# Swapping residues in an antibody Fv against a bacterial DUF4440 protein

The surface this antibody covers on its target, a bacterial DUF4440 domain-containing protein, is a stretch of loops and short helical turns lying beside a helix. Exposed hydrophobic side chains share it with serines and several acidic residues.

Target sequence: MSNTKAIEDLINGYATSEDSSFLIPNVTEDFLAVRPSGNPISAKGLVGMFDSKDLVAESSELIKTHKIEIYGEIAYAVFTLNEIFSYKGNKNKDLSTYTCIFKNENGTWKYSWMQRSQGTTDMTTWE

Starting Fv: VH: EVQLLESGGGLEQPGGSLRLSCVVSGFTLSKKYMNWVRQAPGKGLEWVAIISIGGGRTYHADSVKGRFTISRDDSKNTLFLQMNNLRAEDTAVYYCTTYGPGGTPRAMAFWGQGTLVTVSS VL: DIVMTQSPLSLPVSPGEPASISCRSTQSLSSLGLEFLDWYLQKPGQSPQLLIYLASNRFSGVPDRFSGSGSGTYFTLKISRVEAEDFGVYYCVQSVQYPFTFGQGTKLEIK

Backbone model:
Amino acid sequence: MSNTKAIEDLINGYATSEDSSFLIPNVTEDFLAVRPSGNPISAKGLVGMFDSKDLVAESSELIKTHKIEIYGEIAYAVFTLNEIFSYKGNKNKDLSTYTCIFKNENGTWKYSWMQRSQGTTDMTTWE
Amino acid sequence: EVQLLESGGGLEQPGGSLRLSCVVSGFTLSKKYMNWVRQAPGKGLEWVAIISIGGGRTYHADSVKGRFTISRDDSKNTLFLQMNNLRAEDTAVYYCTTYGPGGTPRAMAFWGQGTLVTVSS
Amino acid sequence: DIVMTQSPLSLPVSPGEPASISCRSTQSLSSLGLEFLDWYLQKPGQSPQLLIYLASNRFSGVPDRFSGSGSGTYFTLKISRVEAEDFGVYYCVQSVQYPFTFGQGTKLEIK
Repeated sequence: MSNTKAIEDLINGYATSEDSSFLIPNVTEDFLAVRPSGNPISAKGLVGMFDSKDLVAESSELIKTHKIEIYGEIAYAVFTLNEIFSYKGNKNKDLSTYTCIFKNENGTWKYSWMQRSQGTTDMTTWE
Repeated sequence: EVQLLESGGGLEQPGGSLRLSCVVSGFTLSKKYMNWVRQAPGKGLEWVAIISIGGGRTYHADSVKGRFTISRDDSKNTLFLQMNNLRAEDTAVYYCTTYGPGGTPRAMAFWGQGTLVTVSS
Repeated sequence: DIVMTQSPLSLPVSPGEPASISCRSTQSLSSLGLEFLDWYLQKPGQSPQLLIYLASNRFSGVPDRFSGSGSGTYFTLKISRVEAEDFGVYYCVQSVQYPFTFGQGTKLEIK
């Protein structure tokens, strides 16, 4: 499997998943996500939010992968999802763009960083 | 209601082949990792194989590697186990399993009733 | 492969008494700040059912008489008062790495 295909599979798997089950086997030990509120969260924190039902995913759709760049054992990607989810009982509909960093650990690519930019994006300015 | 229904078990000779199916309902197969677990009569549980969301990654226990192949058809909500070159030690009840909603990653919360595979001459 | 060892292999208990089952692994089951150790009960003639996930979390519908604890390489399942429906074989399993591996089972049986 090519490195680009491996990154694409990680993006598509995240976009398809409705809980922490995809991320947990696909993150590094030092994984960190930064939420639009500016609050970081660990993989353990995400599991806790799904377990308590503070976070309930309803749907997610990959709209576009803007960029994938691979530099040896590090890669980054930028992609946009259309997401519907509930956070602490409040429904959200976000067209969110993610910036992610990936590391290759012993031949396996994993998420090491994920940052979500929230908001309505004007697609007419996209390349 | 979550349901998993295995089928395709039966009696086969050593060296033969069988294909197990697991039809699911009550959840969307494409959003779940899926496993096969087996239990020989009177014995404990043995994990057999797992397939990722999207099917891009599969892992098999060493005891079946090269002989068994896990696969999925998400459009039909069906998980498969192709079993080739069967051996007497493959005799077992085969369960399909998946993890529960939310925060139960990798814990096998849902199990089918199992299908019996018997390999004897 | 990670070897999972349960103790005892057979545990005779009268209804109403407590029970304790241990599970040891040859390698740490800790990853991402989580303990990838689950407990299952298999009643006679039935499929296994999940009791405890991630070492200490009760699965939905599991009575609070069941509790799990431990970290690293040593884990314990406790039943505060055994009821008639609790008899069967208990398995621990690690899911920190492939292949996932089960303990040998502990048969909880009427004394």

All structures and binding outcomes here are computed from models of the complex, not measured. Binder residues carry HC or LC for heavy or light chain, and residues without a prefix are the target's. Numbering runs sequentially along each chain and follows no antibody scheme. Each candidate is made from, and compared with, the best design so far, called the parent.

## LC S31Y

If LC S31Y is made, the binder is predicted to bind far worse. The serine, in CDR-L1, hydrogen-bonds to E29. With tyrosine, the complex has no reliable predicted arrangement, so there are no new contacts to read. A rigid ring may simply fit poorly here.

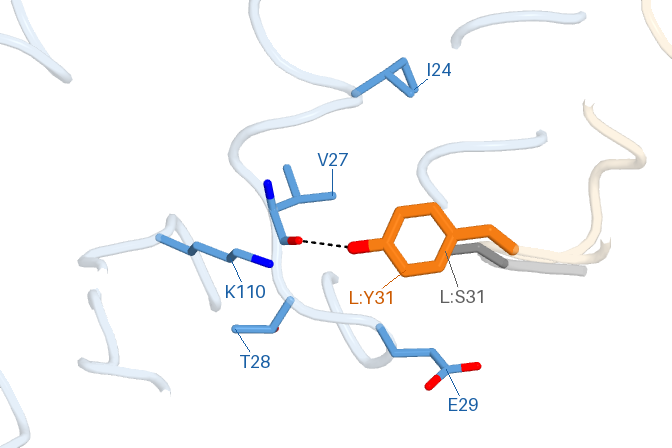
LC S31Y near target I24, V27, T28, E29 and K110, with the old side chain gray, the new one orange and target residues blue. These views use one predicted model apiece and draw its polar contacts as dashes; the text follows the consensus of the predictions, so the two can differ.

## HC S30T + HC K31G + HC P101E

HC S30T + HC K31G + HC P101E greatly weakens predicted binding. In CDR-H1, HC K31 lies against E18, forms a salt bridge with it and hydrogen-bonds to the T16 backbone. Glycine only grazes T16. HC position 30 brushes T16 before and after, while HC E101 in CDR-H3 keeps proline's faint contact with D19 and adds one with K53. Losing the lysine is the likeliest cause, though the swaps are not separated.

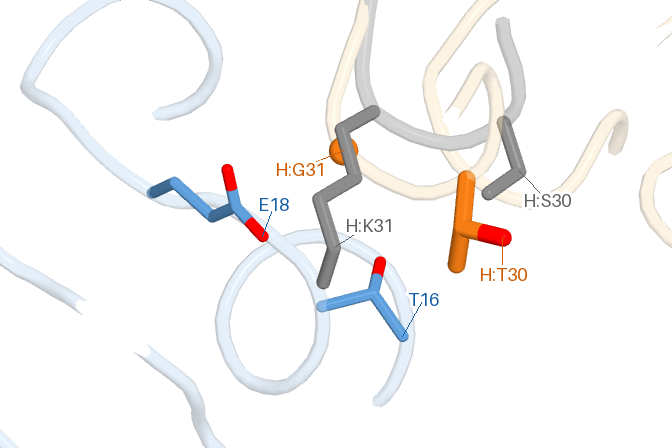
HC K31G and HC S30T beside target T16 and E18.

## LC S31R + LC L32Y

With LC S31R + LC L32Y in place, the binder falls far below the parent in the prediction. LC L32 nestles among I24, V27, E29 and A43, and both its backbone and LC S31 hydrogen-bond to E29. The variant cannot be placed with confidence. Two larger side chains may overcrowd this part of CDR-L1, but either could be responsible.

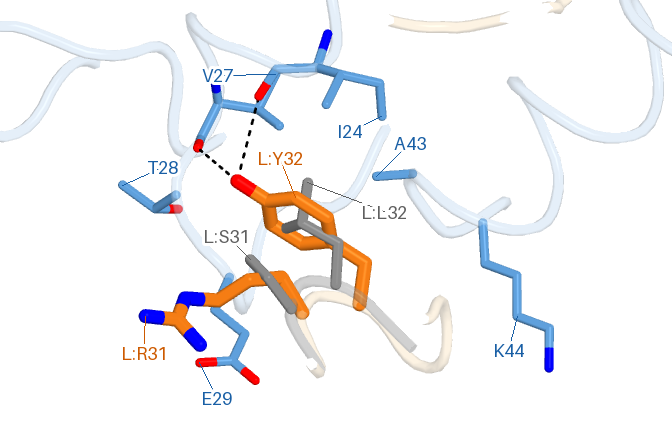
LC L32Y and LC S31R among target I24, V27, E29, A43 and K44.

## LC S31K + LC N57K

As for LC S31K + LC N57K, predicted binding improves. LC K31 trades the serine's bond to E29 for a hydrogen bond to the I24 backbone. In CDR-L2, LC N57 hardly reaches D51, whereas lysine makes a salt bridge with it.

The interface also shifts. HC R106 gains contact with I24 and LC L34 with V47, while HC Y33 lets go of P25 and N26, and HC I53 of F22. Long, positive side chains plausibly suit these carbonyl and carboxylate partners, though neither swap can take sole credit. Both are carried forward.

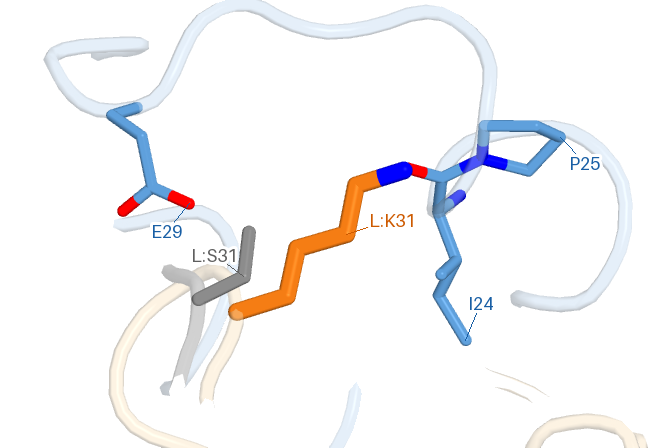
LC S31K with target I24, P25 and E29.

## HC Y33H + HC G100N + LC K57Y

Spanning three CDRs, HC Y33H + HC G100N + LC K57Y sharply weakens modelled binding. In the parent, HC Y33 rests on S21 and F22, HC G100 skims D19, and LC K57 pairs with D51. No dependable complex emerges for the variant. Tyrosine cannot keep that salt bridge and histidine offers less hydrophobic surface, but the blame cannot be apportioned.

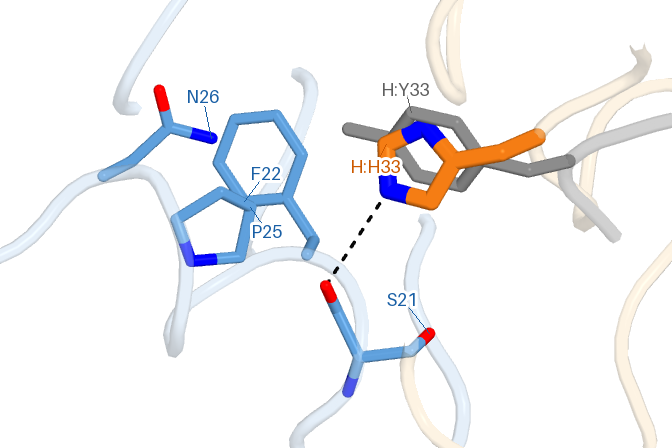
HC Y33H near target S21, F22, P25 and N26.

## LC K31H

If LC K31H is made, the binder is expected to bind far worse. Histidine keeps the hydrogen bond to the I24 backbone and adds one to E29, so the local contacts do not explain the drop. Elsewhere, the salt bridge from HC K32 to D19 disappears, which may contribute. An added hydrogen bond does not guarantee a better interface.

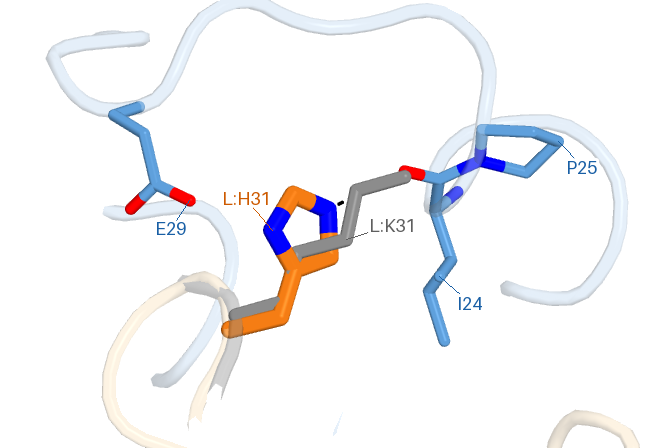
LC K31H beside target I24, P25 and E29.

## HC Y33L + LC F36M

HC Y33L + LC F36M weakens computed binding. Leucine only brushes S21 and F22, where the tyrosine sits snugly, while methionine keeps the phenylalanine's contact with I24. HC R106 picks up P25, but LC K31 loses its bond to the I24 backbone. Broad aromatic rings probably cover this surface better, although the two are removed together.

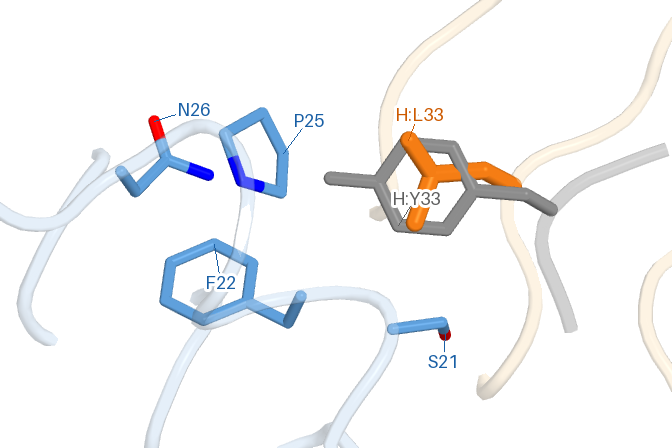
HC Y33L with target S21, F22, P25 and N26.

## LC L32F

With LC L32F in place, the binder is predicted to underperform the parent by a wide margin. The leucine's fit among I24, V27, E29 and A43 gives way to a complex too uncertain to interpret. Phenylalanine is also hydrophobic, so this single swap suggests that the site is selective for size and shape.

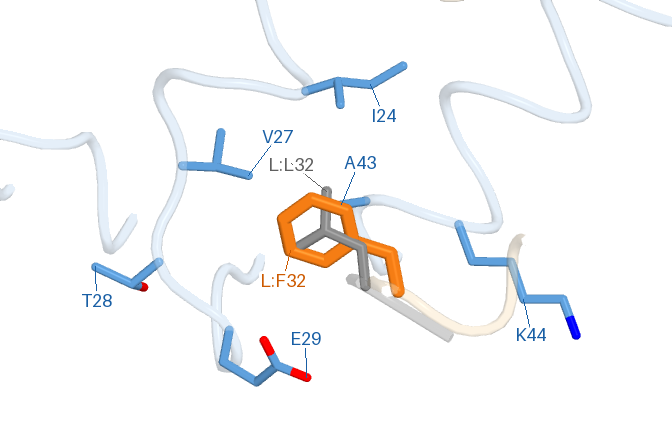
LC L32F among target I24, V27, E29, A43 and K44.

## HC R57E

In the case of HC R57E, modelled binding improves. This CDR-H2 arginine only grazes N26, and glutamate makes no lasting contact with the target. HC Y33, however, regains its hydrogen bond to N26. The benefit looks indirect, perhaps because removing the arginine lets its neighbours settle differently. This candidate becomes the parent.

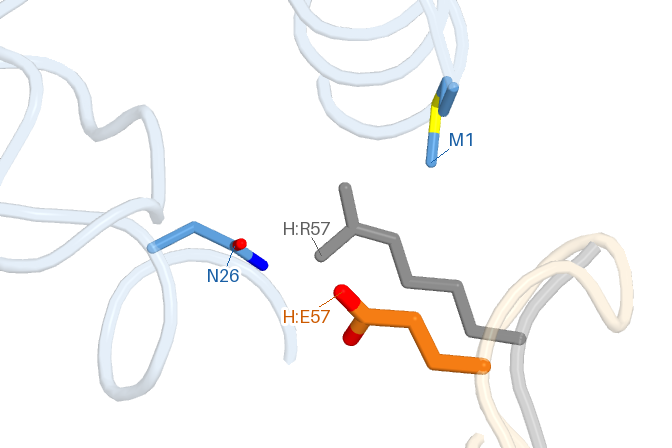
HC R57E with target M1 and N26.

## HC I53V + HC G102T + HC G103S

In CDR-H2 and CDR-H3, HC I53V + HC G102T + HC G103S weakens predicted binding. Valine retains the isoleucine's contacts with T16 and S17. The backbone of HC G102 hydrogen-bonds to S20, whereas threonine merely brushes K53. HC position 103 goes from skimming D19 and S20 to bonding with S20 and leaning on F50.

Meanwhile, LC K31 loses its bond to I24 and sits near the like-charged K110. These costs apparently outweigh the serine's gains, and the loop may need glycine's backbone freedom.

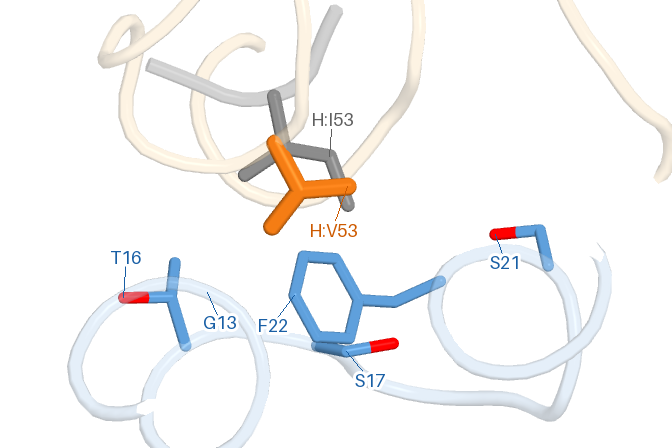
HC I53V near target G13, T16, S17, S21 and F22.

## HC G56P + HC R106L + LC S30V

If HC G56P + HC R106L + LC S30V is made, the binder is predicted to bind better. In CDR-H3, HC R106 lies against I24, and leucine covers both I24 and S21. A compact nonpolar side chain plausibly suits that patch better than a charged one. The other two positions have no stable target contact before or after, though they could help by shaping their loops. All three swaps pass into the parent.

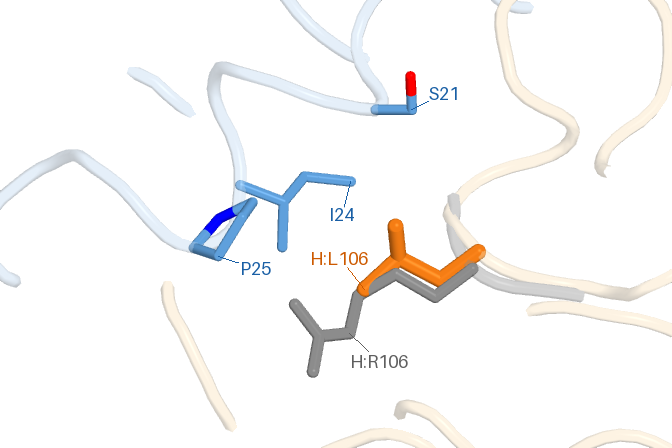
HC R106L beside target S21, I24 and P25.

## LC F36H

LC F36H weakens modelled binding. Histidine still meets I24 from CDR-L1, but HC P105 loses contact with V47, and LC K31 comes close to the positive K110. A smaller, more polar ring is probably a poorer partner for isoleucine. The earlier methionine candidate is also consistent with a preference for phenylalanine.

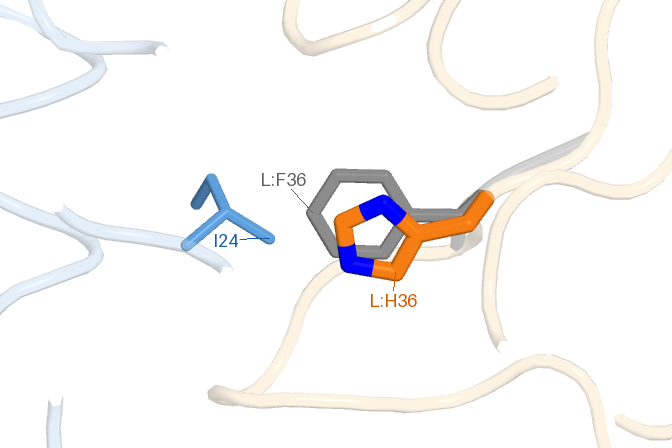
LC F36H next to target I24.

## LC K31N

With LC K31N in place, the binder trails the parent in predicted binding. Lysine lies along I24 and hydrogen-bonds to its backbone, while asparagine scarcely reaches it. Length seems to matter, but histidine makes that bond and still fares badly, so lysine's charge or flexibility probably counts too.

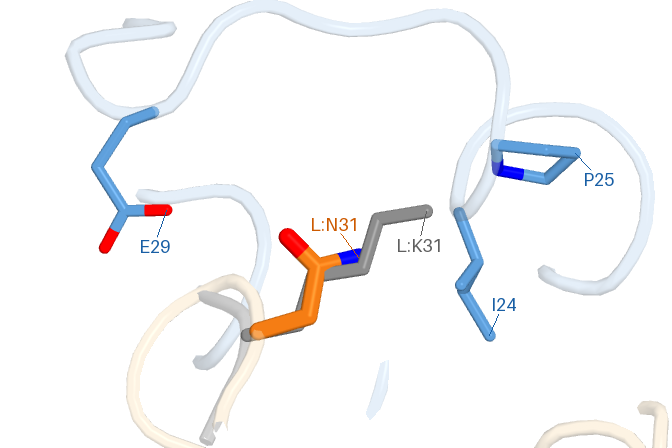
LC K31N near target I24, P25 and E29.

## HC G102E + LC L32G

As for HC G102E + LC L32G, computed binding suffers severely. In the parent, the HC G102 backbone hydrogen-bonds with S20, and LC L32 fills the site formed by I24, V27, E29 and A43. The variant yields no trustworthy placement. Glycine would leave that site empty, and glutamate would add bulk and negative charge near D19. Either could do the damage.

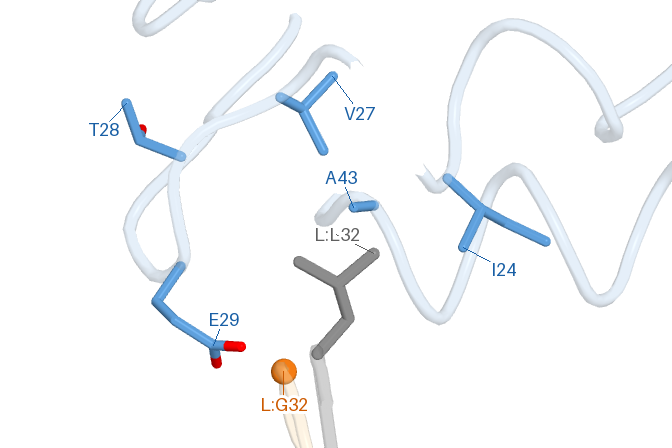
LC L32G, laid onto the earlier design's pose, with target I24, V27, T28, E29 and A43.

## LC G33P + LC K57Y

Across CDR-L1 and CDR-L2, LC G33P + LC K57Y greatly weakens expected binding. The LC G33 backbone hydrogen-bonds to K44, and LC K57 forms its salt bridge with D51. How the variant would sit is unresolved. Proline may distort the loop, and tyrosine removes the charge. Both candidates containing LC K57Y do very poorly, but neither isolates it.

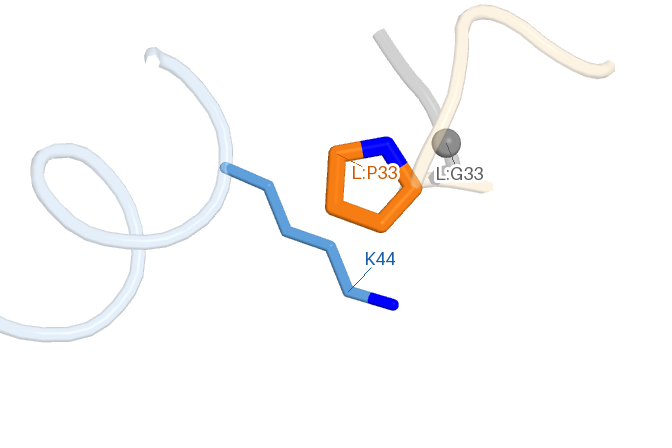
LC G33P, laid onto the earlier design's pose, beside target K44.

## The final design and what the target wants

The best design combines HC G56P + HC R57E + HC R106L with LC S30V + LC S31K + LC N57K. It is predicted to bind far better than the start, and its interface is modelled with confidence.

Final Fv: VH: EVQLLESGGGLEQPGGSLRLSCVVSGFTLSKKYMNWVRQAPGKGLEWVAIISIGGPETYHADSVKGRFTISRDDSKNTLFLQMNNLRAEDTAVYYCTTYGPGGTPLAMAFWGQGTLVTVSS VL: DIVMTQSPLSLPVSPGEPASISCRSTQSLVKLGLEFLDWYLQKPGQSPQLLIYLASKRFSGVPDRFSGSGSGTYFTLKISRVEAEDFGVYYCVQSVQYPFTFGQGTKLEIK

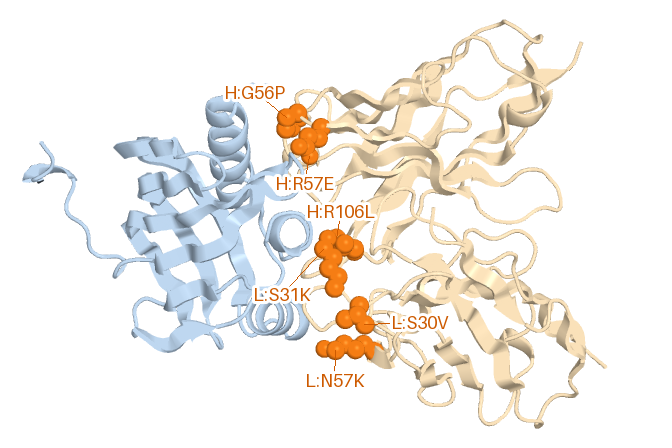
The whole final complex, with the target pale blue, the binder pale orange and side chains that differ from the start as orange spheres.

The predictions favor well-fitted nonpolar side chains around I24: leucine at LC 32, phenylalanine at LC 36 and, less certainly, leucine at HC 106. LC L34 and HC P105 extend this cover to V47. The neighbouring patch of T16, S17, S21 and F22 takes HC I53 and the aromatic HC Y33 and HC Y99.

Around these patches, the models favor lysines with a specific partner: HC K31 with E18, HC K32 with D19, LC K31 with the I24 backbone, and LC K57 with D51, which framework LC Y53 also engages. Positive charge is not favored everywhere, since two arginines are replaced in improved candidates. Glycines at HC 102 and LC 33 bring the backbone close enough to bond with S20 and K44 and seem worth keeping, though neither is swapped alone.

The predictions argue against rings at LC 31 or LC 32, asparagine at LC 31 and a polar ring at LC 36. More tentatively, because the evidence comes from combined swaps, they disfavor stripping the side chain from LC L32, replacing HC Y33, or removing the lysines that pair with E18 and D51.